# Side-chain requirements of a minibinder against a bacterial rubrerythrin domain

The target was a bacterial rubrerythrin diiron-binding domain-containing protein, possibly represented by a single domain. Its site was a helical surface of mixed nonpolar, polar and charged residues.

Target sequence: MNEQYLTLKDIFDACQEVELRVAKIYAKLALLLGSVDDRVERFWATMSTEEWQHHVLVDFGRNLCEQAFDINMQITDLPTSISIDRIRNGLAEHEHRLAEMNLTLNDAFKTAIEIESSEADQLFIYLTKKIKKAVQETGQTFLLGRLNRIGKEMQHHHKALVVATKRFSNDPDIVRSALSLTDDNR

Starting 70-residue minibinder: RRERLTKRFLRTFLGFFGIDDEELVDEIFNFLFIDDGEDALRVFRLFFGDDDKQRAFREFYEFLKEELLQ

All structures and binding effects described here were computed, and none was measured. Each mutant was made from, and compared with, the best design so far, called the parent. Replacements always refer to the binder, and target residues are labelled as such.

## Helix 1 and the approach to helix 4

The starting design could not be placed reliably on the target, so its contacts were unknown. The first mutant combined T12→Q in helix 1 with K53→Y in the loop before helix 4. With both replacements, the complex was predicted to be more stable, and this mutant became the parent. Q12 hydrogen-bonded to target T46 and T49, while Y53 lay against target F60. An amide suits hydroxyl partners and a ring suits another ring, but the two contributions could not be separated.

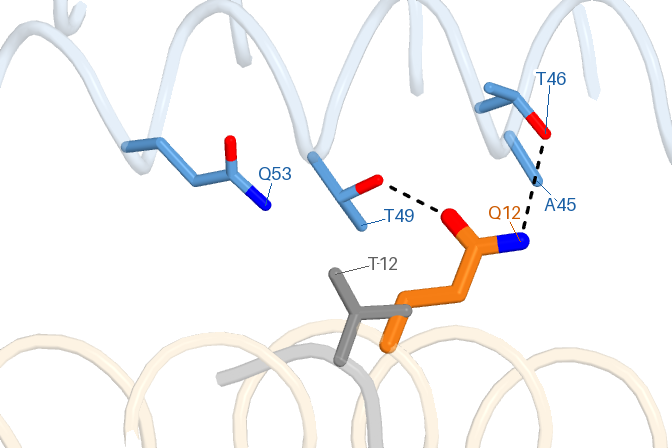
T12→Q with target A45, T46, T49 and Q53, showing the old side chain in gray, the new one in orange and target residues in blue. These views use one predicted model apiece and draw its polar contacts as dashes; a bond that most other predictions lack is treated as absent in the text.

R55→A changed a helix 4 arginine that formed a salt bridge with target D59. According to the prediction, this mutant bound worse than the parent, which was retained. It had no dependable placement, suggesting that the charge pair helped locate helix 4.

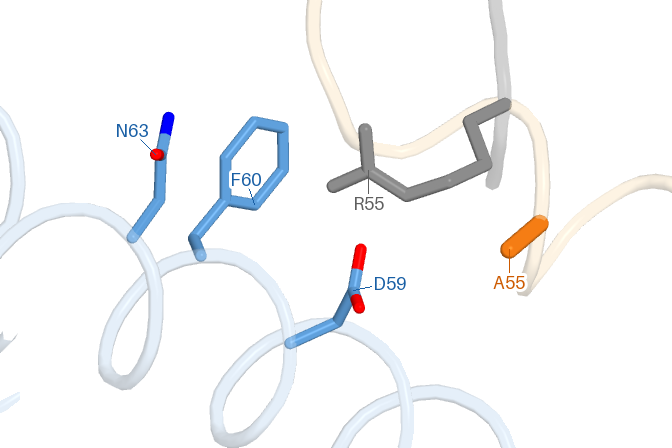
R55→A with target D59, F60 and N63.

F16→H and Y53→F were tested together. F16 had rested on target Q53, V56 and R146, and Y53 on target F60. Modelled binding deteriorated, and the pair was dropped. The binding mode became uncertain; either the smaller, more polar ring at 16 or the missing hydroxyl at 53 could have been responsible.

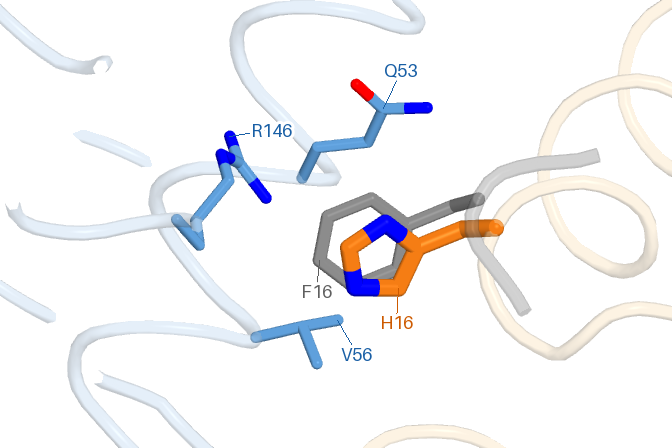
F16→H with target Q53, V56 and R146.

T6→A altered a helix 1 residue with no persistent target contact. The replacement was expected to make binding weaker and was not kept. The mutant could not be positioned with confidence, a result the contacts did not explain.

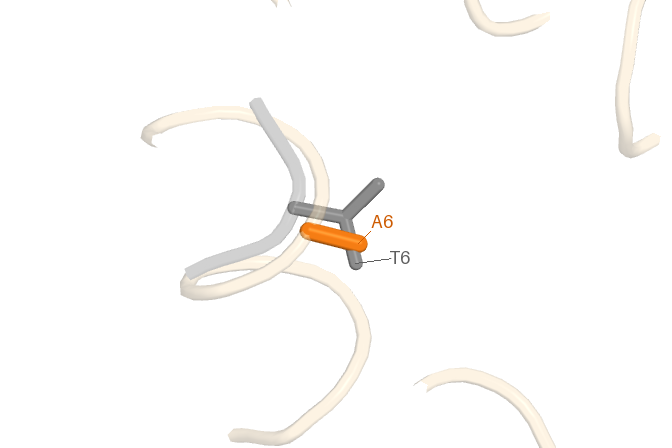
T6→A, with no target residue near enough to be drawn.

D52→R reversed the charge of a loop residue that touched target F60 and hydrogen-bonded to target N63. Predicted affinity increased, giving a new parent. R52 lay against target F142, while binder A56 lost contact with target F60 and binder F63 with target A23. Arginine's length and flat guanidinium group may have suited this aromatic patch better than a short carboxylate.

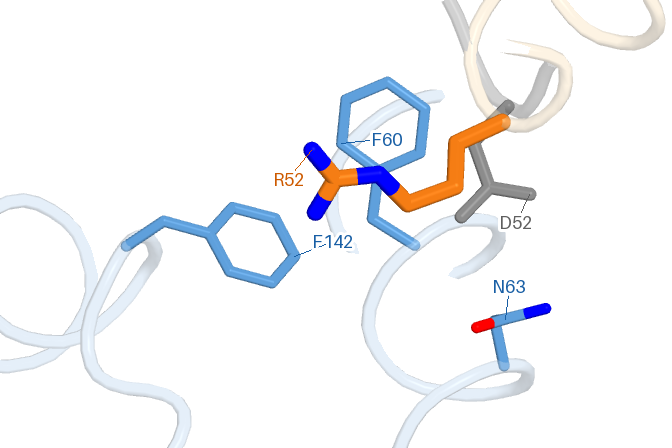
D52→R with target F60, N63 and F142.

## The aromatic face of helix 1

L5→F replaced a leucine that contacted target A30, L31 and E41. The computed complex was more stable, and F5 was carried forward. The ring kept those partners and also reached target A45. Binder F9 and F13 both gained contact with target W52, and F16 touched target T49 while losing target R146. The larger side chain probably filled the space beside the target alanines and reseated the helix.

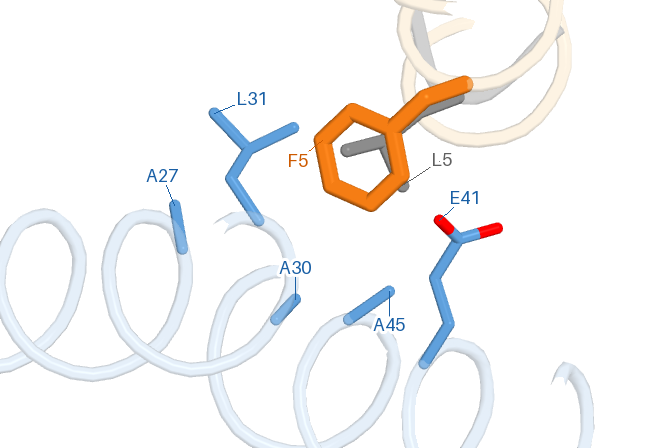
L5→F with target A27, A30, L31, E41 and A45.

The next mutant carried R1→S, F16→Y and E23→D. R1 had hydrogen-bonded to the backbone of target A30 and L31, touched target S35 and paired with target E41. F16 had rested on target T49, E50 and Q53, whereas E23 in helix 2 had no regular partner. The mutant was predicted to bind better than the parent and succeeded it. Neither S1 nor D23 engaged the target consistently, while Y16 preserved the ring contacts and added a hydrogen bond to target E50. That bond was a plausible benefit, although no mutant isolated it.

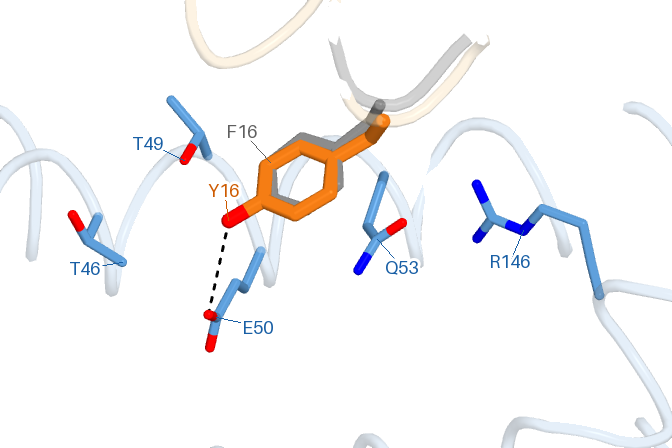
F16→Y with target T46, T49, E50, Q53 and R146.

F9→M changed a ring surrounded by target A27, A45, S48, T49 and W52. Binding deteriorated sharply in the model, so F9 stayed. Methionine reached only target A45 and S48, and the binder shifted, separating Y16 from target E50 and F17 from target V56. A flexible chain apparently could not substitute for a broad ring beside the tryptophan.

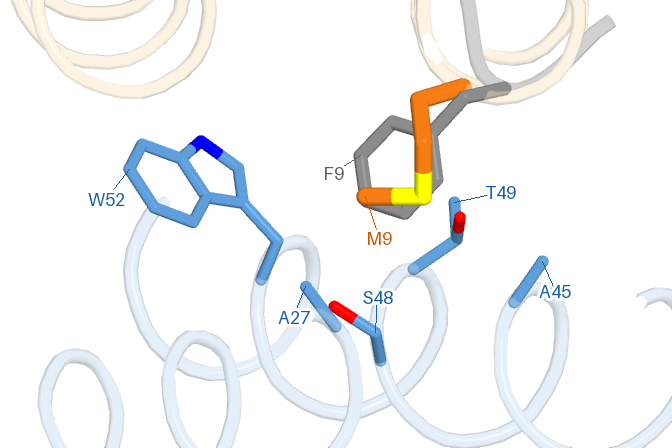
F9→M with target A27, A45, S48, T49 and W52.

F13→V, one turn further along, replaced a residue lying on target W52 and V56. It was expected to make binding much weaker and was rejected. No reliable arrangement of the complex emerged. Valine was probably too short to cover this nonpolar patch, and its branching near the backbone is also less favorable in a helix.

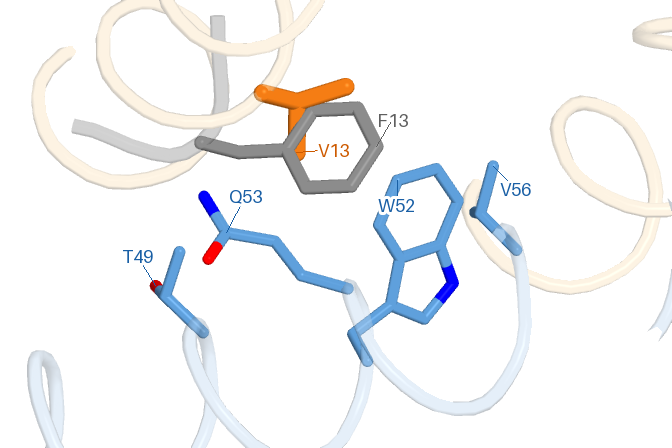
F13→V with target T49, W52, Q53 and V56.

F5→L restored the original residue where the ring touched target A30, L31, E41 and A45. Computed affinity decreased greatly, and the parent was unchanged. Leucine missed target A45, F9 lost target T49 and W52, and Y16 lost target T49. New hydrogen bonds from Q12 to target T49 and from Y16 to target R146 evidently did not compensate, nor did contact between R52 and target F60.

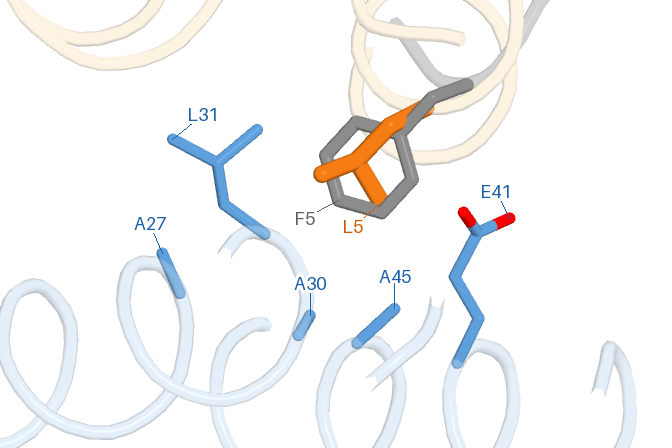
F5→L with target A27, A30, L31, E41 and A45.

## Helix 3 and the charged start of helix 1

L46→E introduced an acid in helix 3, where leucine had made no lasting target contact. The complex was predicted to be more stable, and the mutant became the parent. E46 did not engage the target either. Elsewhere, R52 gained contact with target F60 and Y53 with target V56, while R8 lost its packing against target R42, F9 against target T49 and A56 against target D59. Any benefit was presumably indirect, and these exchanges did not clearly account for it.

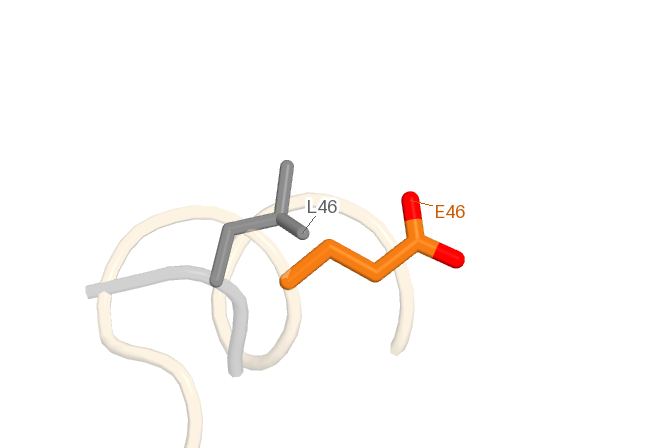
L46→E, with the old binder superposed on the new pose and no target residue near enough to be drawn.

R8→E reversed a charge that formed salt bridges with target D38 and E41 while lying near the like-charged target R42. According to the prediction, the mutant bound far worse than the parent, and it was discarded. E8 found no stable partner. The two target acids therefore seemed to matter more here than the neighboring arginine.

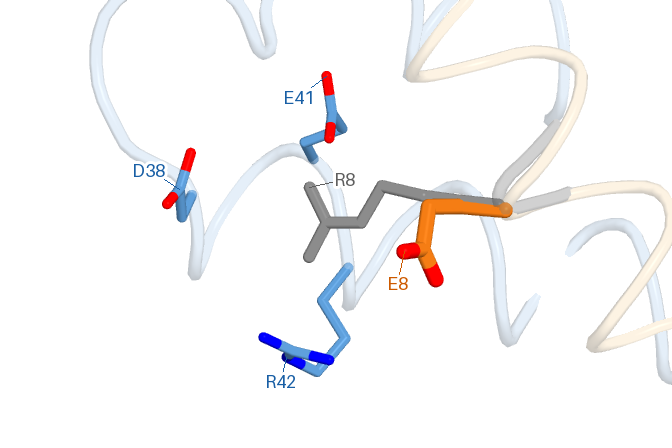
R8→E with target D38, E41 and R42.

R2→K kept the positive charge of a residue resting on target L31. Modelled binding deteriorated markedly, and R2 was retained. Lysine still touched target L31, but F9 lost target W52. The local contacts did not explain so large an effect from a conservative replacement.

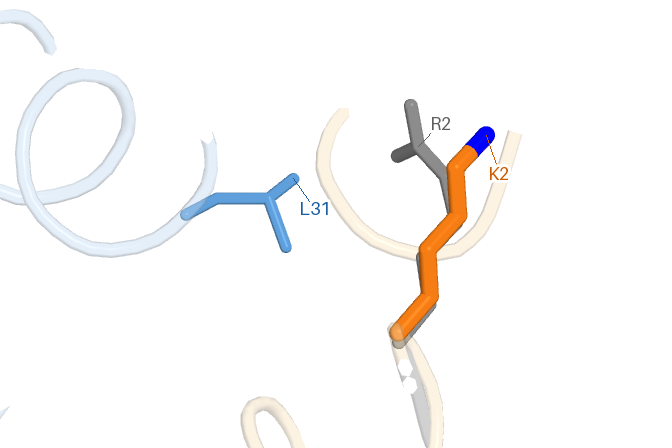
R2→K with target L31.

## Helix 1 along the alanine and acidic patches

F5→L was combined with R8→I. In the parent, F5 contacted target A30, L31, E41 and A45, and R8 paired with target D38 and E41. The combination was expected to make binding much weaker and was not adopted. L5 again fell short of target A45, and I8 only grazed target E41 and A45. F9 exchanged target W52 for T49, and both F17 and Y53 left target V56, despite new packing of Q12 on target T46 and E59 on target W52. Lost ring coverage and lost salt bridges may both have contributed.

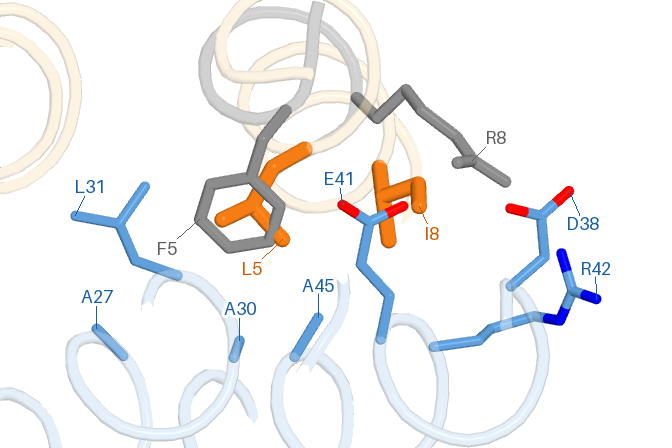
F5→L and R8→I with target A27, A30, L31, D38, E41, R42 and A45.

Another mutant joined F5→L, at the same ring, with L24→E in helix 2 and E38→A in helix 3, neither of which changed a regular target contact. Predicted affinity decreased steeply, leaving the parent in place. E24 and A38 remained uninvolved, and L5 lacked target A45. R8 gained packing on target R42 and A45, and F9 on target A30, but F9 lost target W52 and F17 lost target V56. This resembled the other F5→L mutants, although effects of the accompanying replacements could not be excluded.

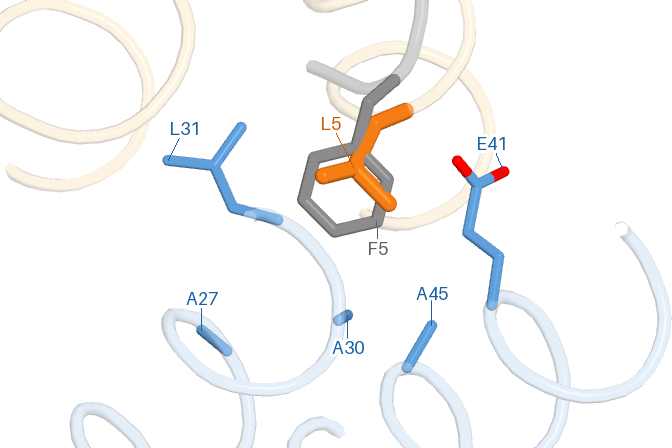
F5→L with target A27, A30, L31, E41 and A45.

R8→N and F9→S altered both the partner of target D38 and E41 and the ring against target A27, A45, S48 and W52. The computed complex was far less stable, and neither replacement was kept. The binder's position became uncertain. These small, neutral, polar residues could presumably supply neither the charge pairing nor the nonpolar surface.

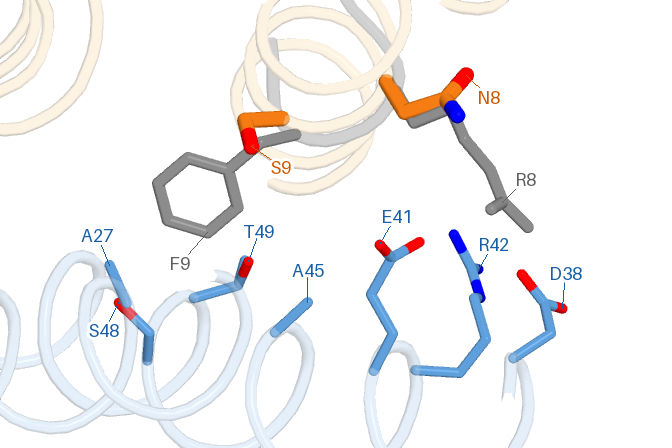
F9→S and R8→N, with the mutant superposed on the earlier design's pose, and target A27, D38, E41, R42, A45, S48 and T49.

F5→L was then tested alone in the E46 parent, where the ring still met target A30, L31, E41 and A45. The mutant was predicted to bind far worse than the parent and was set aside. Besides the loss of target A45, F9 and F13 both left target W52 and F17 left target V56, although R8 gained target R42 and E59 gained target W52. This supported the inference that F5 positioned the other rings along the helix.

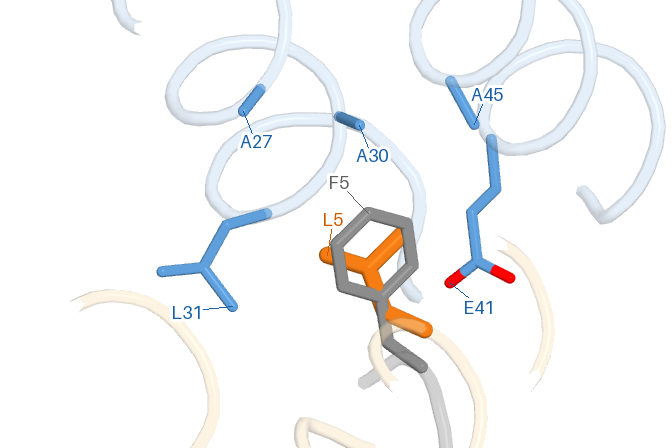
F5→L in the E46 parent, with target A27, A30, L31, E41 and A45.

R4→K, R8→I and F13→V were introduced together. Both arginines had formed salt bridges with target D38 and E41, and F13 had covered target W52 and V56. Modelled binding deteriorated severely, and the parent stood. The mutant had no dependable placement. Since F13→V alone had done the same in an earlier parent, the effect of R4→K remained unknown.

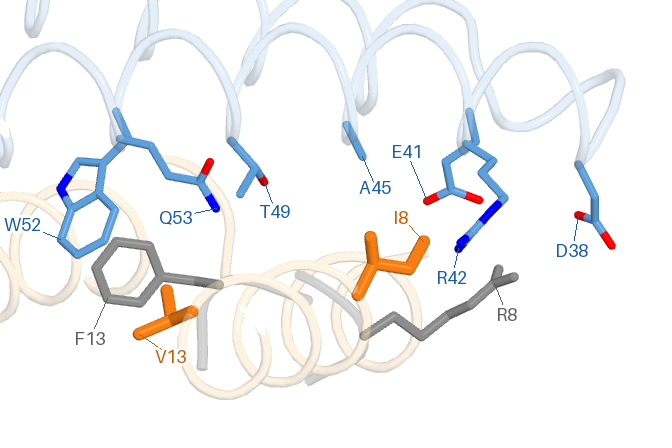
F13→V and R8→I with target D38, E41, R42, A45, T49, W52 and Q53.

## The complete interface

The best design was the L46→E mutant, which also carried R1→S, L5→F, T12→Q, F16→Y, E23→D, D52→R and K53→Y. It had a confidently modelled interface and was predicted to bind far better than the starting design.

Final sequence: SRERFTKRFLRQFLGYFGIDDEDLVDEIFNFLFIDDGEDALRVFREFFGDDRYQRAFREFYEFLKEELLQ

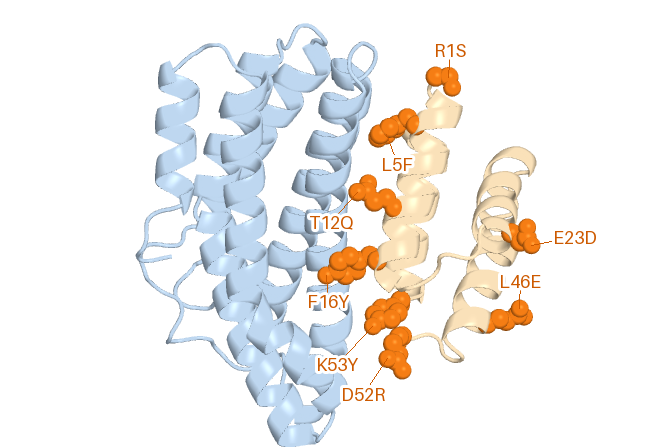
The whole final complex, with the target in pale blue, the binder in pale orange and side chains differing from the start as orange spheres.

The predictions favored a row of large aromatic side chains on binder helix 1: F5 over target A30, L31 and A45, F9 beside target A27, S48 and W52, and F13 over target W52 and V56. Polar partners accompanied this row, with Q12 hydrogen-bonding to target T46 and T49, and Y16 now bonding to target R146 rather than E50. Neither of those replacements was tested alone.

Arginines suited the acidic sites, with R4 and R8 facing target D38 and E41, and R55 facing target D59. R52 and Y53 covered target F60. Several untested binder residues completed the interface: F17 and A56 on target V56, F60 and F63 on target W52, E59 hydrogen-bonded to target H55, and E67 paired with target K24 and K28.

The predictions disfavored smaller or non-aromatic residues at binder positions 5, 9 and 13, an acid at 8 and loss of the charge at 55. They also favored keeping R2 and T6 and placing glutamate at 46, for reasons the contacts left unclear.